# Side-chain swaps in a minibinder against ribose 5-phosphate isomerase B

The target was ribose 5-phosphate isomerase B from Neorickettsia: MRVSIGADHAGFALKAVLIDFFKARGCSPVDRGAYCSDVSDYPDFAKSVSLDVLDGRVDFGILICGSGIGMSITANRYKKIRAALCYDVRAAKMAREHNDANVLCLAGRALTVSRCLEIVEVFVSSEFSCEERHKKRIEKIDVGGE

The starting design was a 93-residue minibinder: DDDRYTLAELLEFFAEARPYLRSRLSFYRAGRSALRDFREYYRSNGRSSSSSDEEDLSEDLRELYREFERALAMSDEELEERVRREEEEERRR

Here is the predicted structure of the unmutated complex.
Amino acid sequence: MRVSIGADHAGFALKAVLIDFFKARGCSPVDRGAYCSDVSDYPDFAKSVSLDVLDGRVDFGILICGSGIGMSITANRYKKIRAALCYDVRAAKMAREHNDANVLCLAGRALTVSRCLEIVEVFVSSEFSCEERHKKRIEKIDVGGE
Amino acid sequence: DDDRYTLAELLEFFAEARPYLRSRLSFYRAGRSALRDFREYYRSNGRSSSSSDEEDLSEDLRELYREFERALAMSDEELEERVRREEEEERRR
């Protein structure tokens, strides 16, 4: 499993914990939150992670900001990105099973570490149900901005 | 999206996160990585991680900050060796 992780300054700590979480499980996550003079704000990190997903470099993206909202809004501007802002494990499970979400957004200032780890575990371990009604809804999502 | 996220908030997160990291090595690796990103963010935005930020920390958080700062200055091999030594010393107590 391949993951790309981005965060603004409110998510640096959670990003670092998640990178270690995936490494301990034999994964090599892509860190898209490495700051430099050209990359300074959450829309930039949301773009980098979304492109990693769209270009097939990773299976999932994870985006972290204070509330998770800005990351979700930005990521969903990219066609074929289905970013889900999840505040609990039920949302993460449904996002995967029903919506085939490919990007998880997390609230770095609103959730505890333990809650975030549970959400991430459920998100990456849940599979899309492949039910026809869900596939048809996803098709409508993917053409809705055209 | 919160311009007031502080060094203290960063360190408080890691104090809370400590039991959820699998090992002492994992803890220091995560902490130094986050400190690196934090410093680069403020440097890139025309701010420095000044000594006044450090002076606002509680005694416990200041010690944690210095631990991460030392880890940031180490190679991976040096950090691994230091952690191994610390774990051995703790086991003897």

The site centred on the target helix carrying F12, A13, A16, V17 and D20. It was flanked by target loops bearing H9, Y35 and R109, and by a second helix bearing V113. All structures and binding effects described here are model predictions, not experimental findings. Every swap was made in the binder, and each mutant was built on the running best and compared with it.

## Along the central target helix

The first mutant combined R22S, E40A and S50L. Binder R22 had rested against target A24 and E40 against target Y35, while S50 had no lasting contact. Swapped into the starting design, the three changes boosted predicted binding, and this mutant became the running best. S22 hydrogen-bonded to target D20 through both backbone and side chain, A40 still met target Y35, and L50 stayed clear. A small hydroxyl donor suits a carboxylate, so S22 plausibly contributed, although no swap was tested alone.

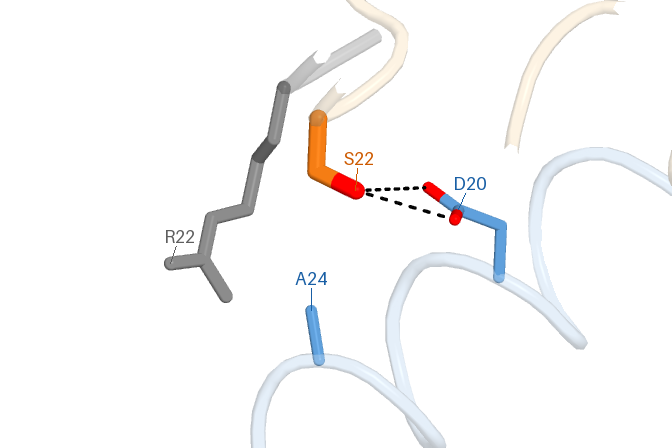
R22S near target D20 and A24, with the old side chain in gray, the new one in orange and target residues in blue. In every panel, a dashed line is a polar contact in that particular model; the text goes by what most predictions agree on, which may be fewer bonds.

F13D, A17V and A34T came next. Binder F13 had lain across target A13, L14 and V113, with A17 against target V113 and A34 against target F12. From what the model said, the set likely had no effect on binding, and it was not kept. The binder shifted: D13 only grazed target A13, the new valine met target A13 and V17, and T34 stayed on target F12. Either the aromatic ring was dispensable or other changes offset its loss.

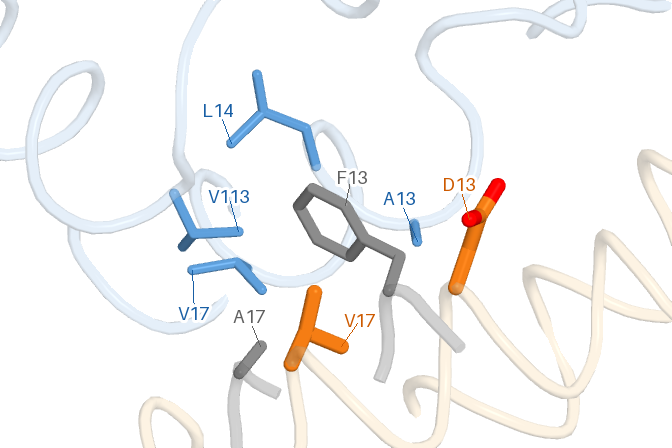
F13D and A17V with target A13, L14, V17 and V113.

Another mutant carried F14L, S33D and A34R. Binder F14 had contacted target A13, S33 had brushed target D31, and A34 had sat on target F12. Together the swaps weakened predicted binding. Neither L14 nor D33 held a contact, while R34 lay on target F12 and A16 and hydrogen-bonded to the F12 backbone. The binder moved, perhaps because arginine needed more room than alanine.

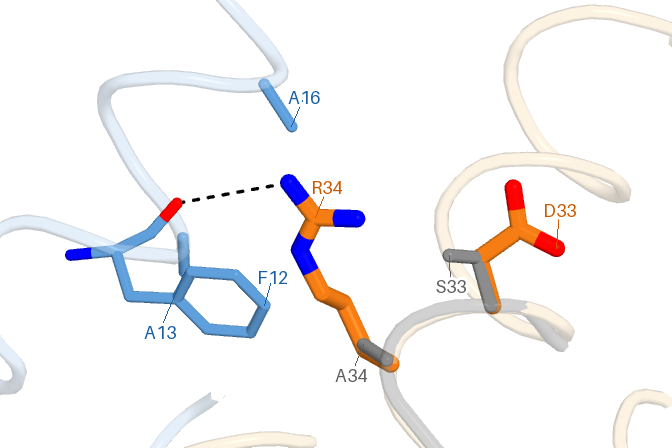
A34R and S33D near target F12, A13 and A16, with the old binder laid onto the new pose.

L10F and A34N replaced binder residues that had touched target A13 and F12, respectively. The pair was expected to weaken binding greatly. F10 found no partner, and although N34 hydrogen-bonded to the backbone of target A13, binder D37 lost its salt bridge to target K15. The larger side chains may have disturbed the seating of the binder's helices.

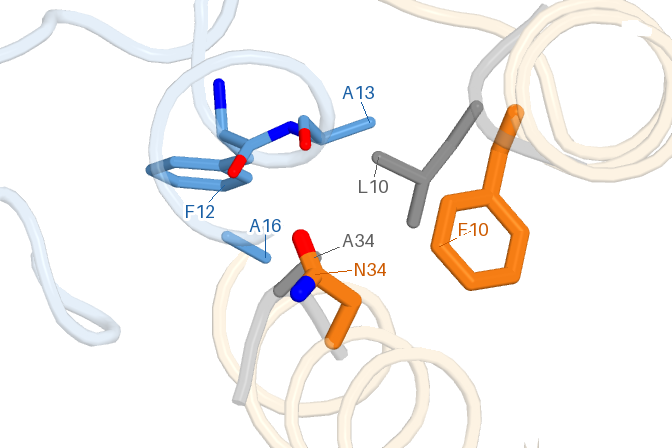
A34N and L10F with target F12, A13 and A16.

F13W, S22V and S33Y altered the binder ring over target A13, L14 and V113, the serine bonded to target D20, and the serine near target D31. With these introduced, computed affinity fell sharply. W13 lay instead against target H9, A10 and R109, Y33 reached target Y35, and the binder shifted, breaking the salt bridge from its E9 to target R109. V22 retained only the backbone bond to target D20. Both added bulk and the missing hydroxyl could have been costly.

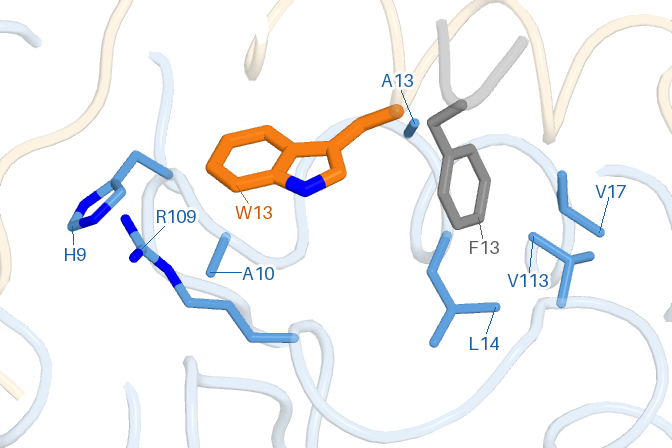
F13W among target H9, A10, A13, L14, V17, R109 and V113.

## Around target R109 and D20

E9R and L21S were made together. Binder E9 had formed the salt bridge with target R109, and L21 had covered target V17 and D20. Modelled with the target, this mutant seemed a far weaker binder. It could not be placed reliably, so its contacts were unknown. Facing one arginine with another and removing a hydrophobic contact were both plausible causes.

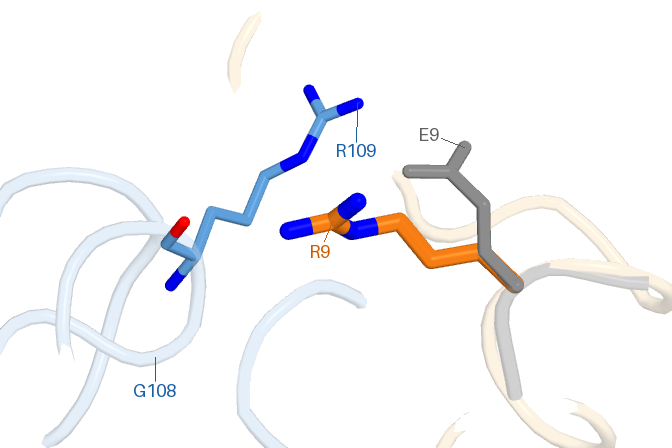
E9R near target G108 and R109, with the mutant laid onto the earlier design's pose.

Y5E was paired with L21M. Binder Y5 had rested on target H9, A10 and R109, and L21 on target V17 and D20. Swapped into the running best, these changes did not alter predicted binding and were not retained. E5 made no lasting contact, but M21 kept leucine's partners, suggesting that another long nonpolar side chain could serve there.

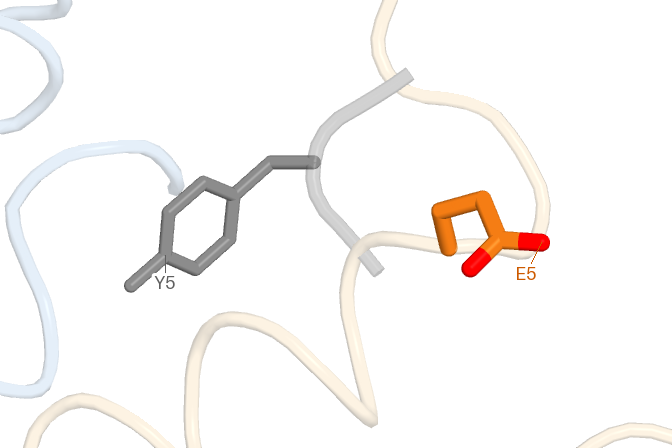
Y5E, with the old binder laid onto the new pose and no target residue near enough to draw.

R4E reversed the charge of a binder residue with no stable target contact. According to the model, it likely enhanced binding, and the mutant became the running best. E4 only skimmed target R109, so direct contact explained little. An acid may simply have been more welcome than a base near that arginine.

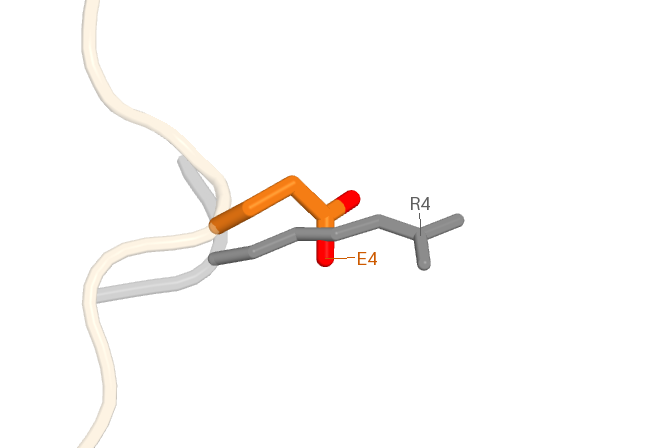
R4E, with no target residue within drawing range.

D1E and S26D followed. Binder D1 had lightly touched target G66 and S67, and S26 had hydrogen-bonded to target D20. The two swaps severely weakened predicted binding. E1 made a backbone hydrogen bond to target R109, but D26 lay against target D20, and binder S22 lost its side-chain bond to that residue. Repulsion between the carboxylates was a likely cause, though it was not isolated.

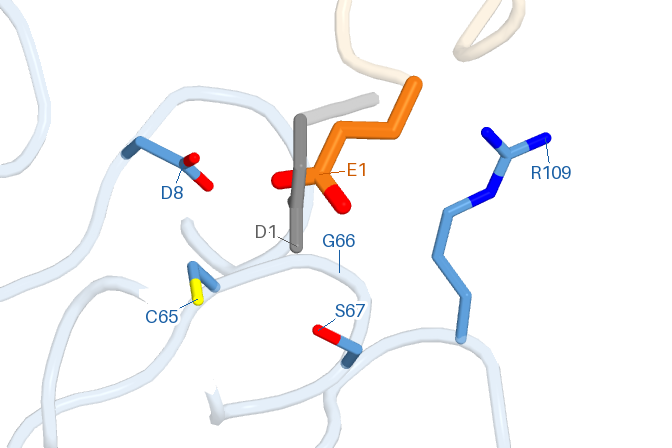
D1E near target D8, G66, S67 and R109, with the old binder laid onto the new pose.

D2E lengthened a binder aspartate that had touched target A10 and hydrogen-bonded with target H9 and G66, close to the like-charged target D8. It was expected to leave binding as it was, and was not adopted. E2 lost these contacts while binder D3 gained a backbone bond to target R109, as might happen in an adaptable tail.

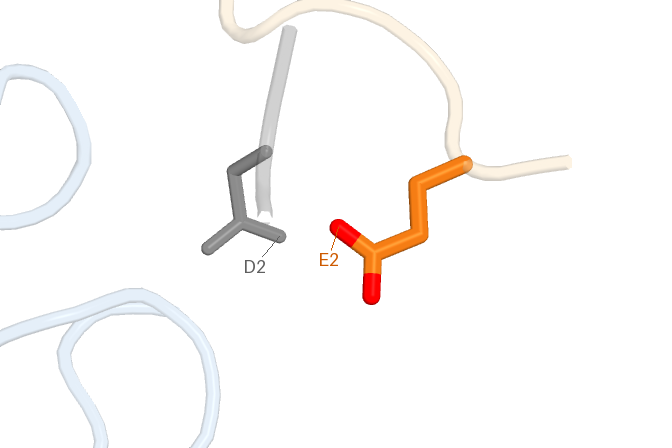
D2E, with the old binder laid onto the new pose and no target residue close enough to show.

Y5F removed the hydroxyl from the binder tyrosine lying on target H9, A10 and R109. With it introduced, computed affinity fell. F5 kept target A10 and R109 but lost H9. That loss did not fully explain the result, since the earlier Y5E mutant had shed all these contacts without penalty, albeit alongside L21M and before R4E.

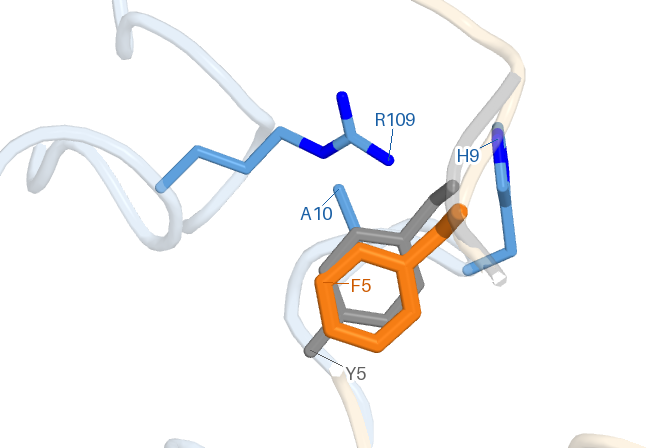
Y5F with target H9, A10 and R109.

E16Q, L21V and S22T were then combined. Binder E16 had touched target V113, L21 had covered target V17 and D20, and S22 had bonded to target D20. In the modelled complex, this mutant appeared a much weaker binder. Q16 and V21 lost contact, and T22 merely grazed target A24, without hydrogen bonds to D20. Adjacent β-branched residues may have distorted the loop, though E16Q could also have contributed.

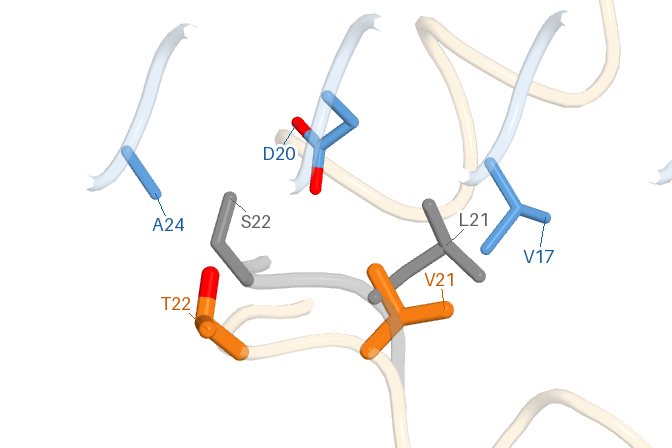
S22T and L21V near target V17, D20 and A24.

S26H alone replaced the binder serine that had hydrogen-bonded to target D20. Swapped into the running best, it greatly impaired predicted binding. H26 pressed against target D20 without that bond, and binder D37 and F38 lost contact with target Y35 and F12, respectively. The ring was probably too large, nudging the binder's second helix out of place.

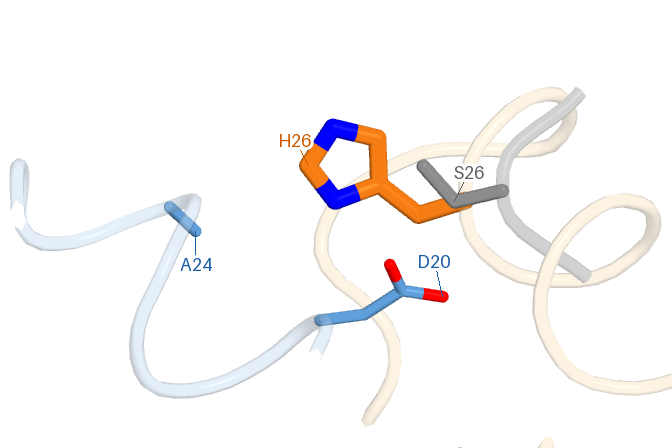
S26H beside target D20 and A24.

## The patch around target A13 and the edge at Y35

F14I replaced a binder ring that had rested on target A13. The model suggested no effect on binding, and the running best was unchanged. I14 kept that contact, so a hydrophobic side chain apparently did not have to be aromatic here.

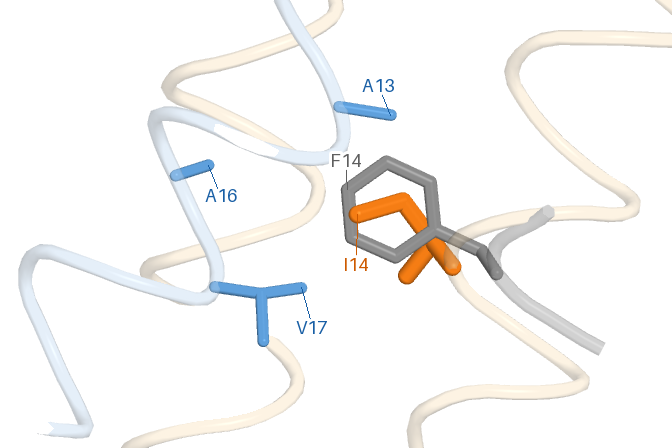
F14I with target A13, A16 and V17.

F13V and S26A shrank the binder residue spanning target A13, L14 and V113 and the one bonded to target D20. The pair improved predicted binding and became the running best. V13 touched only target A13, and A26 scarcely met target D20, while binder E16 gained contact with target T112 and a hydrogen bond to the V113 backbone. Given the aspartate and histidine mutants, small size at position 26 seemed to matter more than hydrogen bonding.

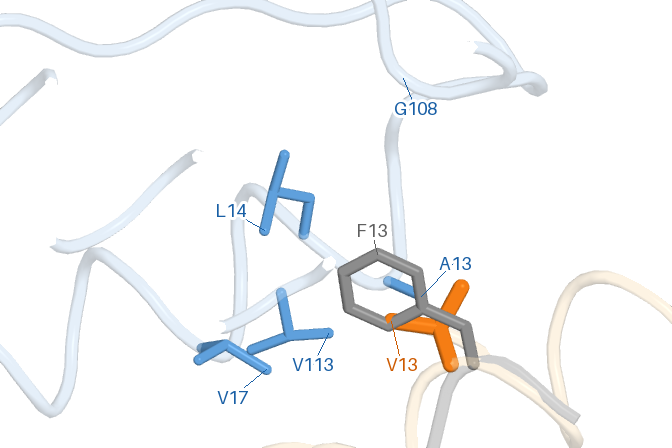
F13V among target A13, L14, V17, G108 and V113.

The next mutant carried D2E, V13F and R24S. Binder V13 had touched target A13, whereas D2 and R24 had no persistent partners by this stage. The set was expected to leave binding unchanged and was not kept. F13 regained target L14 and V113, but binder E16 lost its new contacts, possibly an even trade. E2 and S24 remained unengaged.

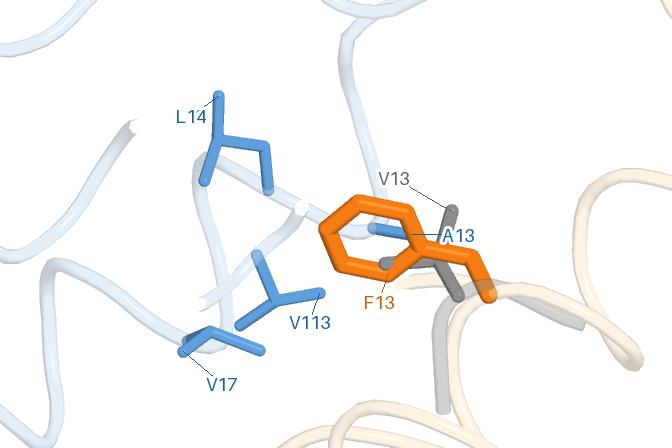
V13F with target A13, L14, V17 and V113.

V13F, again replacing the valine on target A13, was also paired with S52E, at a binder position without target contact. With both introduced, computed affinity held steady, and neither was retained. The same exchange between F13 and E16 recurred, and E52 made no contact, which probably accounted for its lack of effect.

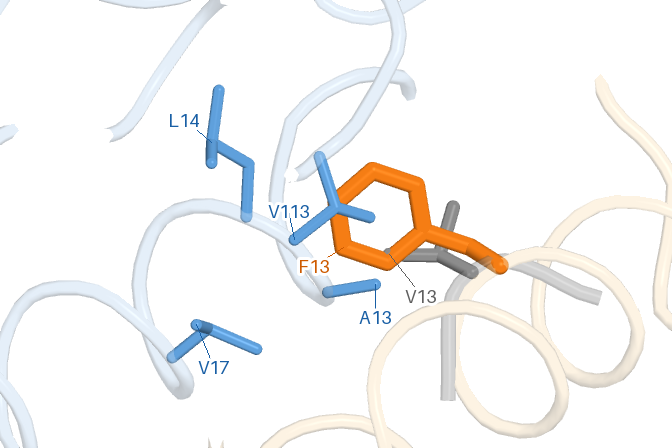
V13F, from the mutant also carrying S52E, near target A13, L14, V17 and V113.

V13F was then made alone, at the same contact with target A13. In the model, this mutant seemed no different as a binder, so valine stayed. F13 again spread over target A13, L14 and V113 at the expense of the contacts binder E16 had gained. Because reversing F13V cost nothing, S26A probably supplied the earlier improvement.

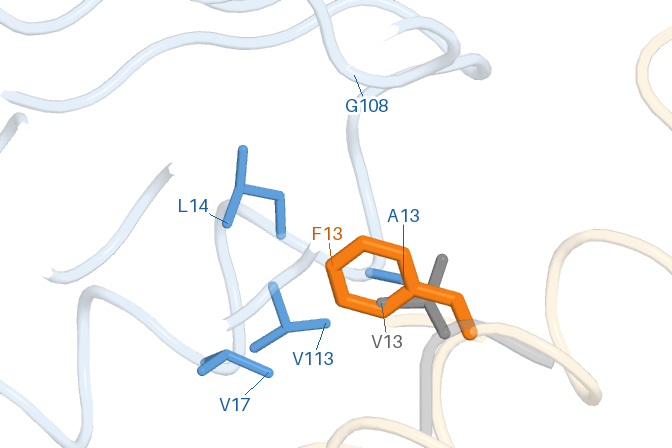
V13F alongside target A13, L14, V17, G108 and V113.

S44A removed the hydroxyl from a binder serine touching target Y35. Swapped into the running best, it did not alter predicted binding and was not carried forward. A44 lost the contact, suggesting that this peripheral position contributed little.

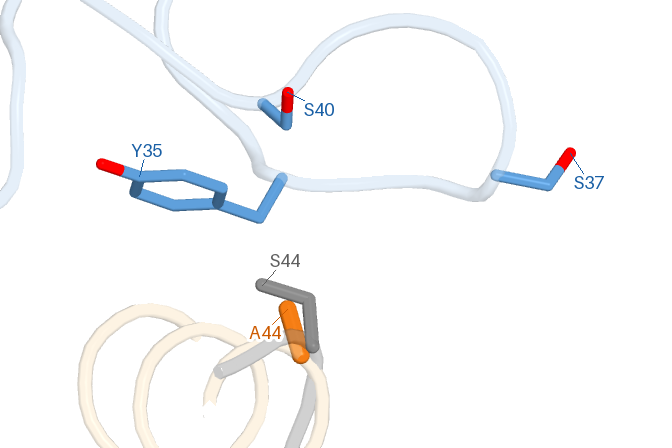
S44A near target Y35, S37 and S40.

## The resulting interface

The best design overall carried R4E, F13V, R22S, S26A, E40A and S50L. It had a confidently modelled interface and was predicted to bind far better than the start.

Its sequence was: DDDEYTLAELLEVFAEARPYLSSRLAFYRAGRSALRDFRAYYRSNGRSSLSSDEEDLSEDLRELYREFERALAMSDEELEERVRREEEEERRR

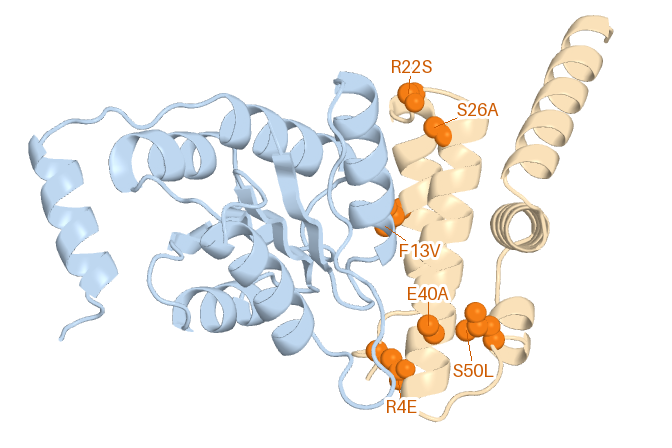
The whole final complex, with the target in pale blue, the binder in pale orange and side chains that differ from the start as orange spheres.

The predictions favored a largely nonpolar face against the target's central helix. Binder positions 13, 14, 17 and 21 covered target A13 and V17, and positions 34, 38 and 41 surrounded target F12. Valine or phenylalanine served at 13, phenylalanine or isoleucine at 14, leucine or methionine at 21, and alanine or threonine at 34. Binder Y20 lay on target V113, S114 and L117, and D37 paired with target K15, although neither was varied.

Near target R109, the predictions favored acids at binder positions 4 and 9, and tyrosine over phenylalanine at 5. At target D20, they favored serine at binder position 22 to supply hydrogen bonds and alanine at 26 to leave room.

The clearest thing to avoid was a bulky residue such as histidine at 26. Other warnings came from combined swaps and were less certain: aspartate at 26, arginine at 9, phenylalanine at 10, tryptophan at 13, serine or valine at 21, β-branched residues at 22, and arginine or asparagine at 34.